# Mutations in an antibody Fv directed at an Acidobacteriota methyltransferase domain

The starting design was an antibody Fv that sat, mainly through its light chain, against a methyltransferase domain-containing protein from unclassified Acidobacteriota. All structures and binding outcomes here are predictions, with no experimental measurements behind them.

Target sequence: MLTNDDKRFFDEEKSLHEEKYLAGTNPRQQSGFGRDERDWERFRRPVAAPVEKDGTFLDVGCANGLLMESVVCWAAERGHSIEPYGLDISEKLAEIARQRLPPWRDRIFIGNALLWEPPSTFDFVRTEMVYVPNRRRQEYLERLLERVVAPGGRLIVCSYGSSRPEGARAESLVEEIQDWGLPVDGIHDVVSAEHGFVITRVISVAR

Starting design: VH: EVQLVESGGGLVQPGGSLRLSCAASGFSISTSRIHWVRQAPGKGLEWVAATLPSQNEITYADSVKGRFTISADTSKNTAYLQMNSLRAEDTAVYYCARGLGSGEDNKAYWGQGTLVTVSS VL: DIQMTQSPSSLSASVGDRVTITCRASQSISIFVAWYQQKPGKAPKLLIYSAATLQSGVPSRFSGSRSGTDFTLTISSLQPEDFATYYCQQYYDLLTFGQGTKVEIK

Structure prediction before any mutation:
Amino acid sequence: MLTNDDKRFFDEEKSLHEEKYLAGTNPRQQSGFGRDERDWERFRRPVAAPVEKDGTFLDVGCANGLLMESVVCWAAERGHSIEPYGLDISEKLAEIARQRLPPWRDRIFIGNALLWEPPSTFDFVRTEMVYVPNRRRQEYLERLLERVVAPGGRLIVCSYGSSRPEGARAESLVEEIQDWGLPVDGIHDVVSAEHGFVITRVISVAR
Amino acid sequence: EVQLVESGGGLVQPGGSLRLSCAASGFSISTSRIHWVRQAPGKGLEWVAATLPSQNEITYADSVKGRFTISADTSKNTAYLQMNSLRAEDTAVYYCARGLGSGEDNKAYWGQGTLVTVSS
Amino acid sequence: DIQMTQSPSSLSASVGDRVTITCRASQSISIFVAWYQQKPGKAPKLLIYSAATLQSGVPSRFSGSRSGTDFTLTISSLQPEDFATYYCQQYYDLLTFGQGTKVEIK
């Protein structure tokens, strides 16, 4: 159930992401990534690290689908066959993904991640905790593990930060998730060479 | 075991007609994207047409549009290719195939092919 | 229609050689490329889909990659059973095959 504060949160986040992403002129900018393709691979490849078997992969918050297509290739390099799916709250961004990825048009869903009823379970489910109000984060991850992640699968929780001293730091999340009793089975970081700041943290949670 | 068996090939005069059949077993064609692909003697592969019966989707290559009709009878688990106004350049082995890059397990299965010869 | 320009049209190679076959798409098609092997008198066999994903049962010496609109099939160490004709195929919009590459014994 969504409170009025929840509805406001989702409306504001949707509008902000649509404004930012739709202003972009290339696929990376339209996925919210402001750096070049070399940096995309460097900073996002860890998302595929928990993929240690063949299976289905759901990107929750898929935007234009760039991560969906990237993970297929990164997993294939490690000998794993992945069938990607996407979910985004924004119909506008989901439609861009469908137009960019026509063979996967029917794999791109529109819905609120906190409420969405999946058509099936997925072996790997990737998300970010910033997609939901802070007070609902535990419920969100528990729901994903119970209803969306397949038995024997993994929930992949991503946290991103700036490489610059004045920029935002990536949220740690590990102790918080463990305090909720959720079994963390992997942590994969990319750190900046200059300052040692975590730019990408990928936390895998076993189901 | 998934199988696709084509039949109905043969010799036909230019301007003539021929109907090919693709009998499927081991899966339901109603929810599968079924393709016809042809290969002229000594030449490469050319996609001809596709149908996804459950979605009423039908597509054709420009080279056959208006002359060929793909269809399916889901009660017989069989797809068809009706070929009209045949030309010499339609001479080929015609393959029936499932899953040519579709999301259905991404496993392509091909039949053995049936030869169509269009010659005076 | 999306054109797939495949090269070379043929090549000669020895057992153990590394073989590379390339297809270029006439437009952006993301990763929606498959590769097929065909032996004389036989139907094509799927090797790779989604540019790089190896089909079940296909030996790991086969691999695929993408750089922009250029797609590559690589056989890392050619085996006697790999002498065949290879086709790329796009499935971004409709279906289009490349012209084929015949791999022959040197």

Binder residues carry H: (heavy) or L: (light) and are numbered sequentially along each chain; unprefixed residues belong to the target.

In CDR-L1, L:Ile31 and L:Phe32 lay against a hydrophobic patch around Trp104, while CDR-L3 tyrosines covered Pro102 and Pro103. CDR-L2 met a target strand at Ser81, and framework residue L:Tyr49 hydrogen-bonded to Glu83. Each design was built on and compared with the best so far, called the reference.

## L:Leu95Trp

L:Leu95, in CDR-L3, had no stable target contact. Tryptophan was predicted to strengthen binding and was carried forward. It formed no stable contact either, so the contacts did not explain the gain.

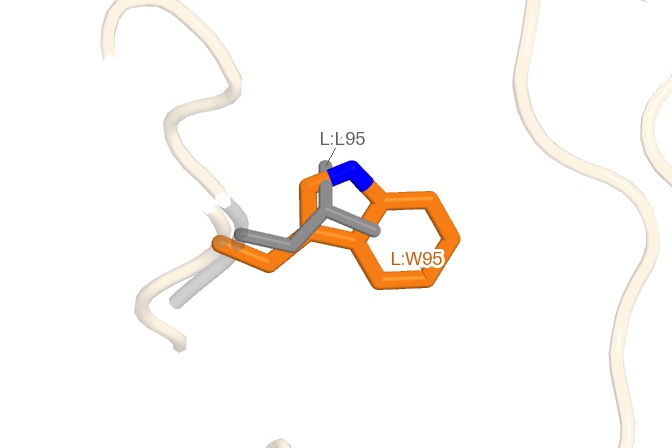
L:Leu95Trp, with the old side chain gray and the new one orange; target residues, blue in close-ups, are too distant to appear here. In every panel, a dashed line is a polar contact in that particular model; some don't hold up in repeat predictions, and the text doesn't count them.

## L:Ile31Tyr

L:Ile31 rested against Glu69, Val72 and Trp104. With tyrosine, the modelled interface deteriorated sharply, and the reference was retained. The Fv could not be placed confidently, perhaps because the ring was too large for the space between the target's helix and loop.

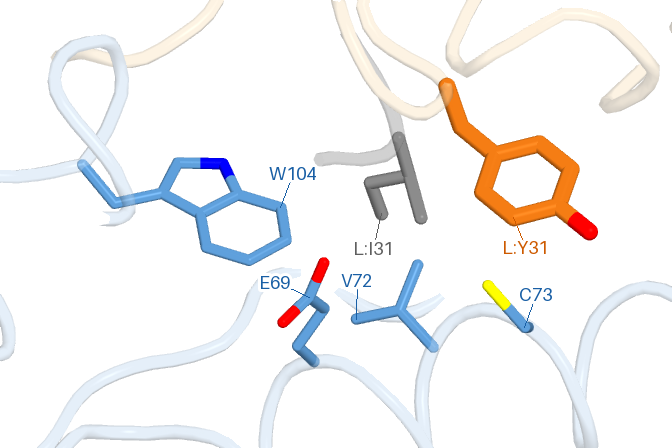
L:Ile31Tyr with Glu69, Val72, Cys73 and Trp104.

## L:Phe32Ile

L:Phe32 contacted Leu101, Pro103 and Trp104. Isoleucine brought a large predicted loss and was discarded. No reliable pose emerged, suggesting that hydrophobicity alone could not replace a flat ring against proline and tryptophan.

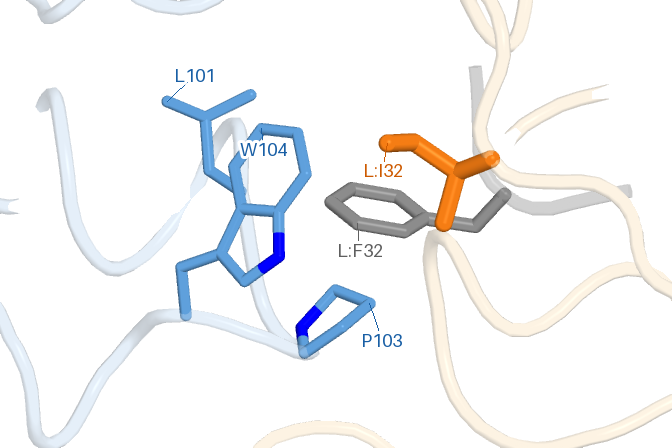
L:Phe32Ile with Leu101, Pro103 and Trp104.

## L:Ile31Leu/L:Phe32Met

This design changed both CDR-L1 residues touching Trp104. It was far inferior by the score and was dropped. Its binding mode was uncertain. Both replacements were nonpolar, so shape probably mattered, although their effects could not be separated.

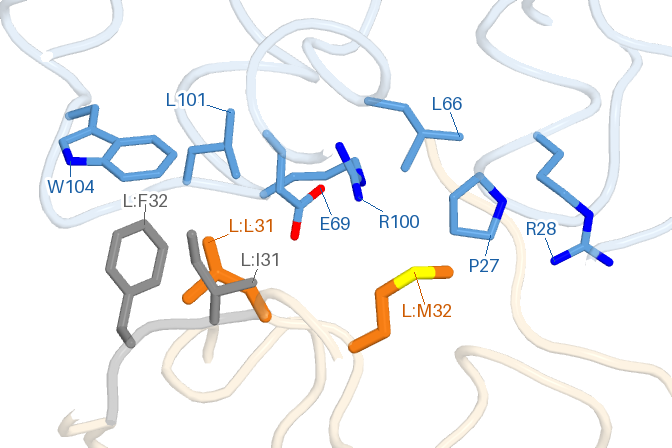
L:Ile31Leu/L:Phe32Met with target residues including Glu69, Leu101 and Trp104.

## L:Ser30Arg/L:Phe32Tyr

In CDR-L1, L:Ser30 hydrogen-bonded to Glu69, while L:Phe32 lay on the Trp104 loop. The pair of mutations was predicted to weaken binding greatly and was not kept. The complex had no dependable pose. Burying a tyrosine hydroxyl or accommodating a bulky arginine could have been responsible.

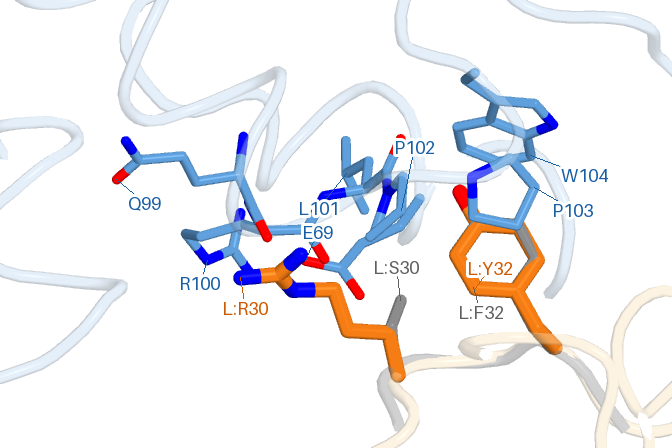
L:Ser30Arg/L:Phe32Tyr overlaid on the reference pose, with Glu69 and Gln99 through Trp104.

## H:Asn106Glu/L:Ala52Thr

H:Asn106, in CDR-H3, lay against Glu83 and hydrogen-bonded to it; L:Ala52, in CDR-L2, grazed Ala76. A large predicted loss left the reference unchanged. H:Glu106 held no stable contact, and L:Thr52 only brushed Val72, Cys73 and Ala76. Replacing a hydrogen-bond donor with a negative charge beside Glu83 was a plausible cause, though it was not tested alone.

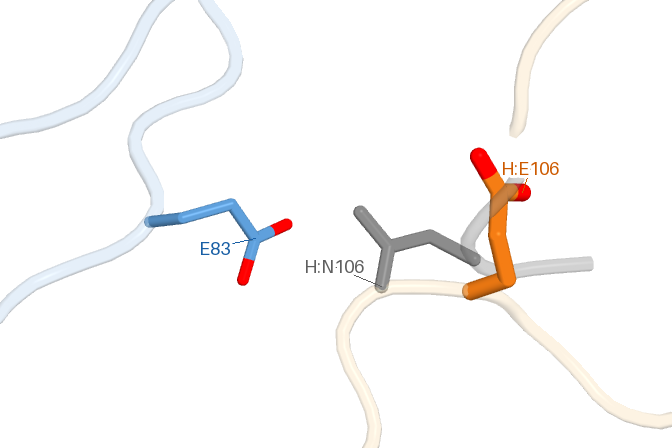
H:Asn106Glu with Glu83.

## L:Phe32Ser/L:Ser50Thr

L:Phe32 covered the hydrophobic loop, whereas L:Ser50, in CDR-L2, lightly touched Val72 and Trp104. The modelled interface deteriorated severely, and both mutations were set aside. No trustworthy placement was found. Loss of the phenyl ring was the likelier cause, given the result for isoleucine alone.

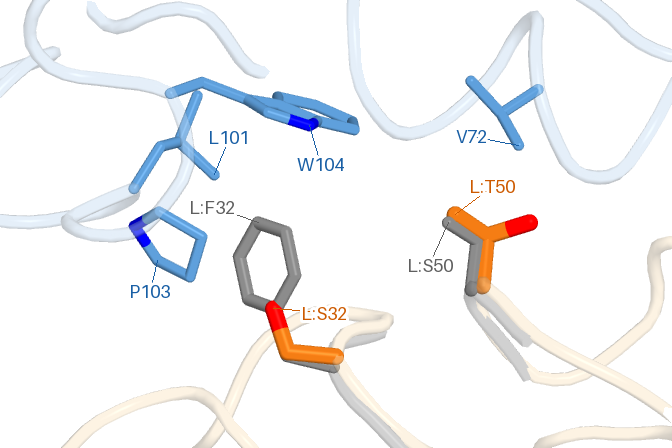
L:Phe32Ser/L:Ser50Thr overlaid on the reference pose, with Val72, Leu101, Pro103 and Trp104.

## L:Ser30Asp

Aspartate replaced the serine that hydrogen-bonded to Glu69. By the score, this design was far inferior, and the reference stood. Its pose was unresolved; repulsion between the new carboxylate and Glu69 was a reasonable explanation.

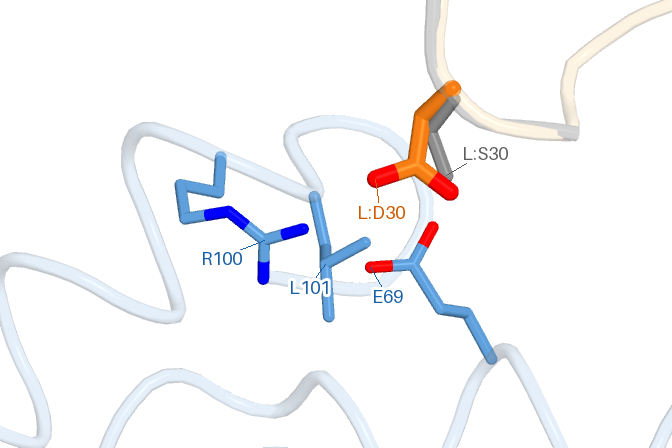
L:Ser30Asp overlaid on the reference pose, with Glu69, Arg100 and Leu101.

## L:Phe32Trp/L:Tyr92Glu

L:Tyr92, in CDR-L3, rested on Pro102 and hydrogen-bonded to the Gln99 backbone; L:Phe32 engaged the flanking Leu101 and Pro103 as well as Trp104. Changing both produced a large predicted loss, and neither mutation was kept. Contacts could not be assigned confidently. The indole may have crowded the loop, or glutamate may have left Pro102 uncovered.

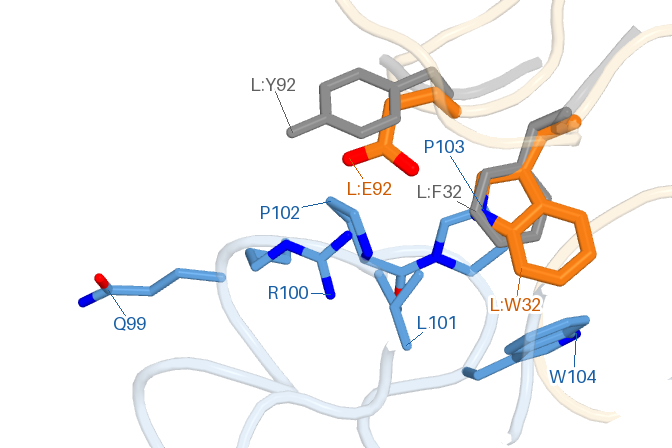
L:Phe32Trp/L:Tyr92Glu overlaid on the reference pose, with Gln99 through Trp104.

## L:Tyr92Ile

Here only the tyrosine contacting Gln99 and Pro102 was changed. Isoleucine was predicted to weaken binding substantially and was rejected. The Fv had no well-defined pose, possibly because a short, branched side chain offered neither a ring for the proline nor a hydroxyl for the backbone.

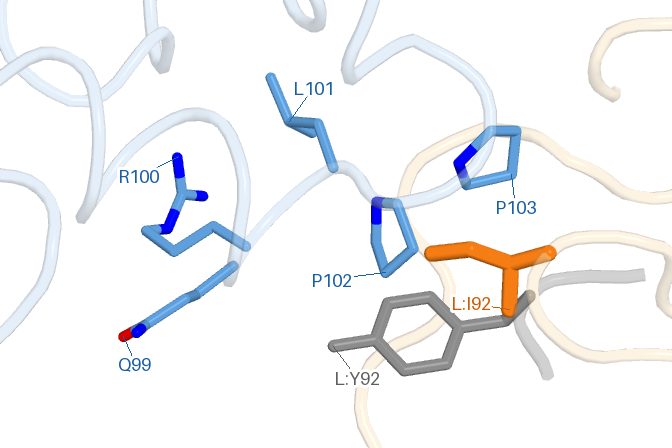
L:Tyr92Ile overlaid on the reference pose, with Gln99 through Pro103.

## H:Leu52Lys/H:Gln55Lys

Neither original CDR-H2 residue touched the target consistently. With two lysines, the modelled interface improved, and this design became the reference. Both formed salt bridges with Asp106, and L:Ile31 gained contact with Cys73. The long, positive side chains probably helped by reaching that carboxylate, but their individual contributions were unknown.

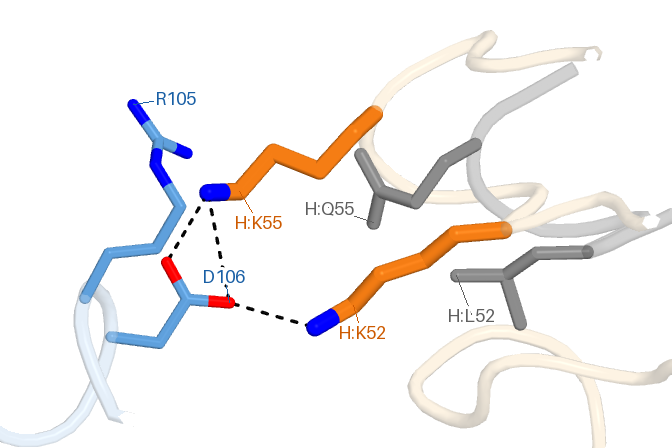
H:Leu52Lys/H:Gln55Lys with Arg105 and Asp106.

## H:Lys55Arg/H:Asn106Ala

H:Lys55 paired with Asp106, and H:Asn106 hydrogen-bonded to Glu83. The outcome was a predicted loss, so both were retained. H:Arg55 preserved the salt bridge, whereas H:Ala106 scarcely reached Glu83, pointing to the missing hydrogen bond and packing as the likely cost.

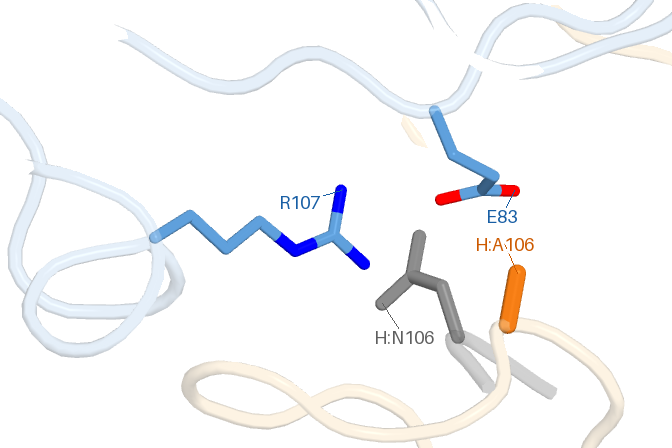
H:Asn106Ala with Glu83 and Arg107.

## H:Asn106Ser/L:Ile31Thr

H:Asn106 engaged Glu83, while L:Ile31 contacted Glu69, Val72, Cys73 and Trp104. This design was inferior by the score and was not adopted. H:Ser106 hydrogen-bonded to Glu83 and Arg107, but L:Thr31 kept only Trp104. Reduced packing at either position may have outweighed the extra hydrogen bond.

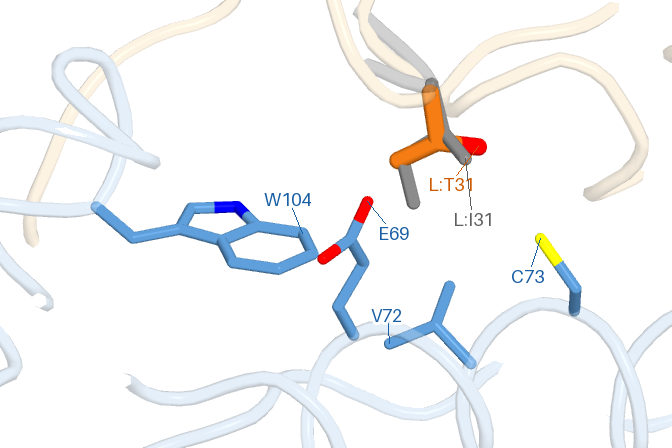
L:Ile31Thr with Glu69, Val72, Cys73 and Trp104.

## L:Ser30Lys/L:Ala52Leu

L:Ser30 hydrogen-bonded to Glu69, and L:Ala52 made marginal contact with Ala76. Together the mutations gave a predicted gain and entered the reference. L:Leu52 settled against Glu77, while L:Lys30 only skimmed Glu69, Arg100 and Leu101. Added packing on the helix, or positive charge near Glu69, may have more than offset the lost hydrogen bond.

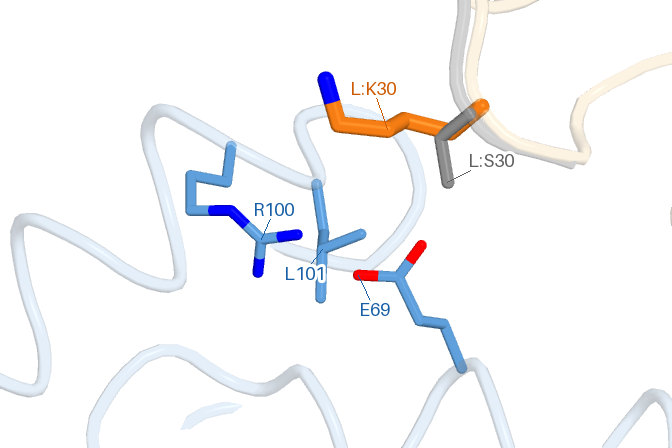
L:Ser30Lys with Glu69, Arg100 and Leu101.

## H:Asn106Val/L:Lys30His

H:Asn106 held Glu83, whereas L:Lys30 sat loosely beside Glu69, Arg100 and Leu101. Predicted binding was about the same, and the reference was kept. H:Val106 lay against Glu83 without a hydrogen bond. L:His30 hydrogen-bonded to Glu69 and the Arg100 backbone and rested on Leu101. The changes may have cancelled, or each may have mattered little.

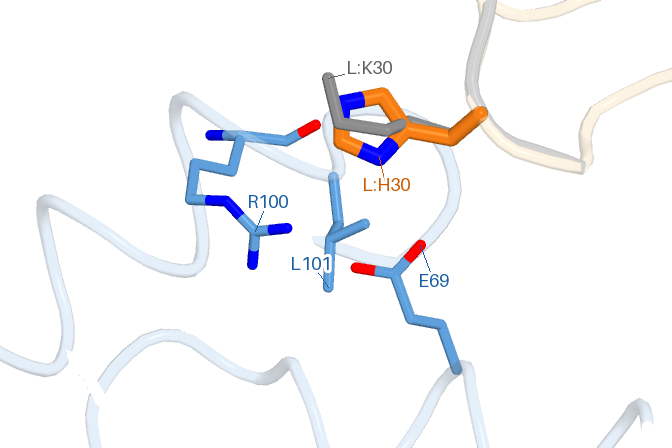
L:Lys30His with Glu69, Arg100 and Leu101.

## H:Lys55Arg/L:Ser50Val

H:Lys55 bridged to Asp106, and L:Ser50 grazed Val72 and Trp104. The design was comparable by the score and did not replace the reference. H:Arg55 kept the salt bridge but approached the like-charged Arg105. L:Val50 packed against Val72, while the L:Leu52 contact with Glu77 and the L:Leu54 backbone hydrogen bond to Ser81 disappeared. These effects plausibly balanced.

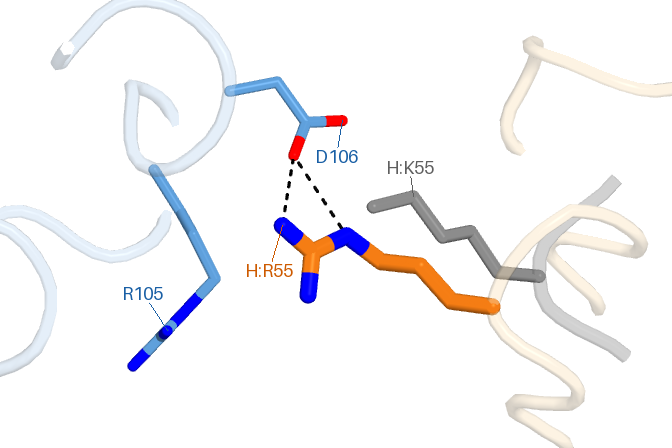
H:Lys55Arg with Arg105 and Asp106.

## H:Leu52Lys/H:Gln55Lys/L:Ser30Lys/L:Ala52Leu/L:Leu95Trp

The best design carried these five mutations. It was far superior to the start by the score, and its interface was modelled with confidence.

Final design: VH: EVQLVESGGGLVQPGGSLRLSCAASGFSISTSRIHWVRQAPGKGLEWVAATKPSKNEITYADSVKGRFTISADTSKNTAYLQMNSLRAEDTAVYYCARGLGSGEDNKAYWGQGTLVTVSS VL: DIQMTQSPSSLSASVGDRVTITCRASQSIKIFVAWYQQKPGKAPKLLIYSALTLQSGVPSRFSGSRSGTDFTLTISSLQPEDFATYYCQQYYDLWTFGQGTKVEIK

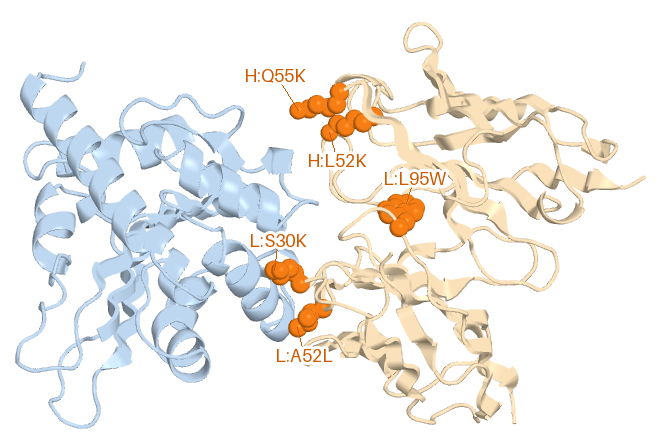
The final complex, with the target pale blue, the binder pale orange and the mutated side chains as orange spheres.

The predictions favored a closely fitted light-chain core: L:Ile31 against Val72, Cys73 and Trp104, L:Phe32 against Leu101, Pro103 and Trp104, and the rings of L:Tyr91 and L:Tyr92 on Pro103 and Pro102. Around it, they favored hydrogen-bond donors for Glu83 (L:Tyr49 and H:Asn106) and lysines at H:52 and H:55 for Asp106. L:Thr53 and the L:Leu54 backbone held Ser81. Leucine at L:52 and lysine at L:30 were favored as a pair, and tryptophan at L:95 for no evident reason.

The predictions argued against replacing L:Ile31, L:Phe32 or L:Tyr92, even with other hydrophobic residues, and against acidic side chains beside Glu69 and probably Glu83.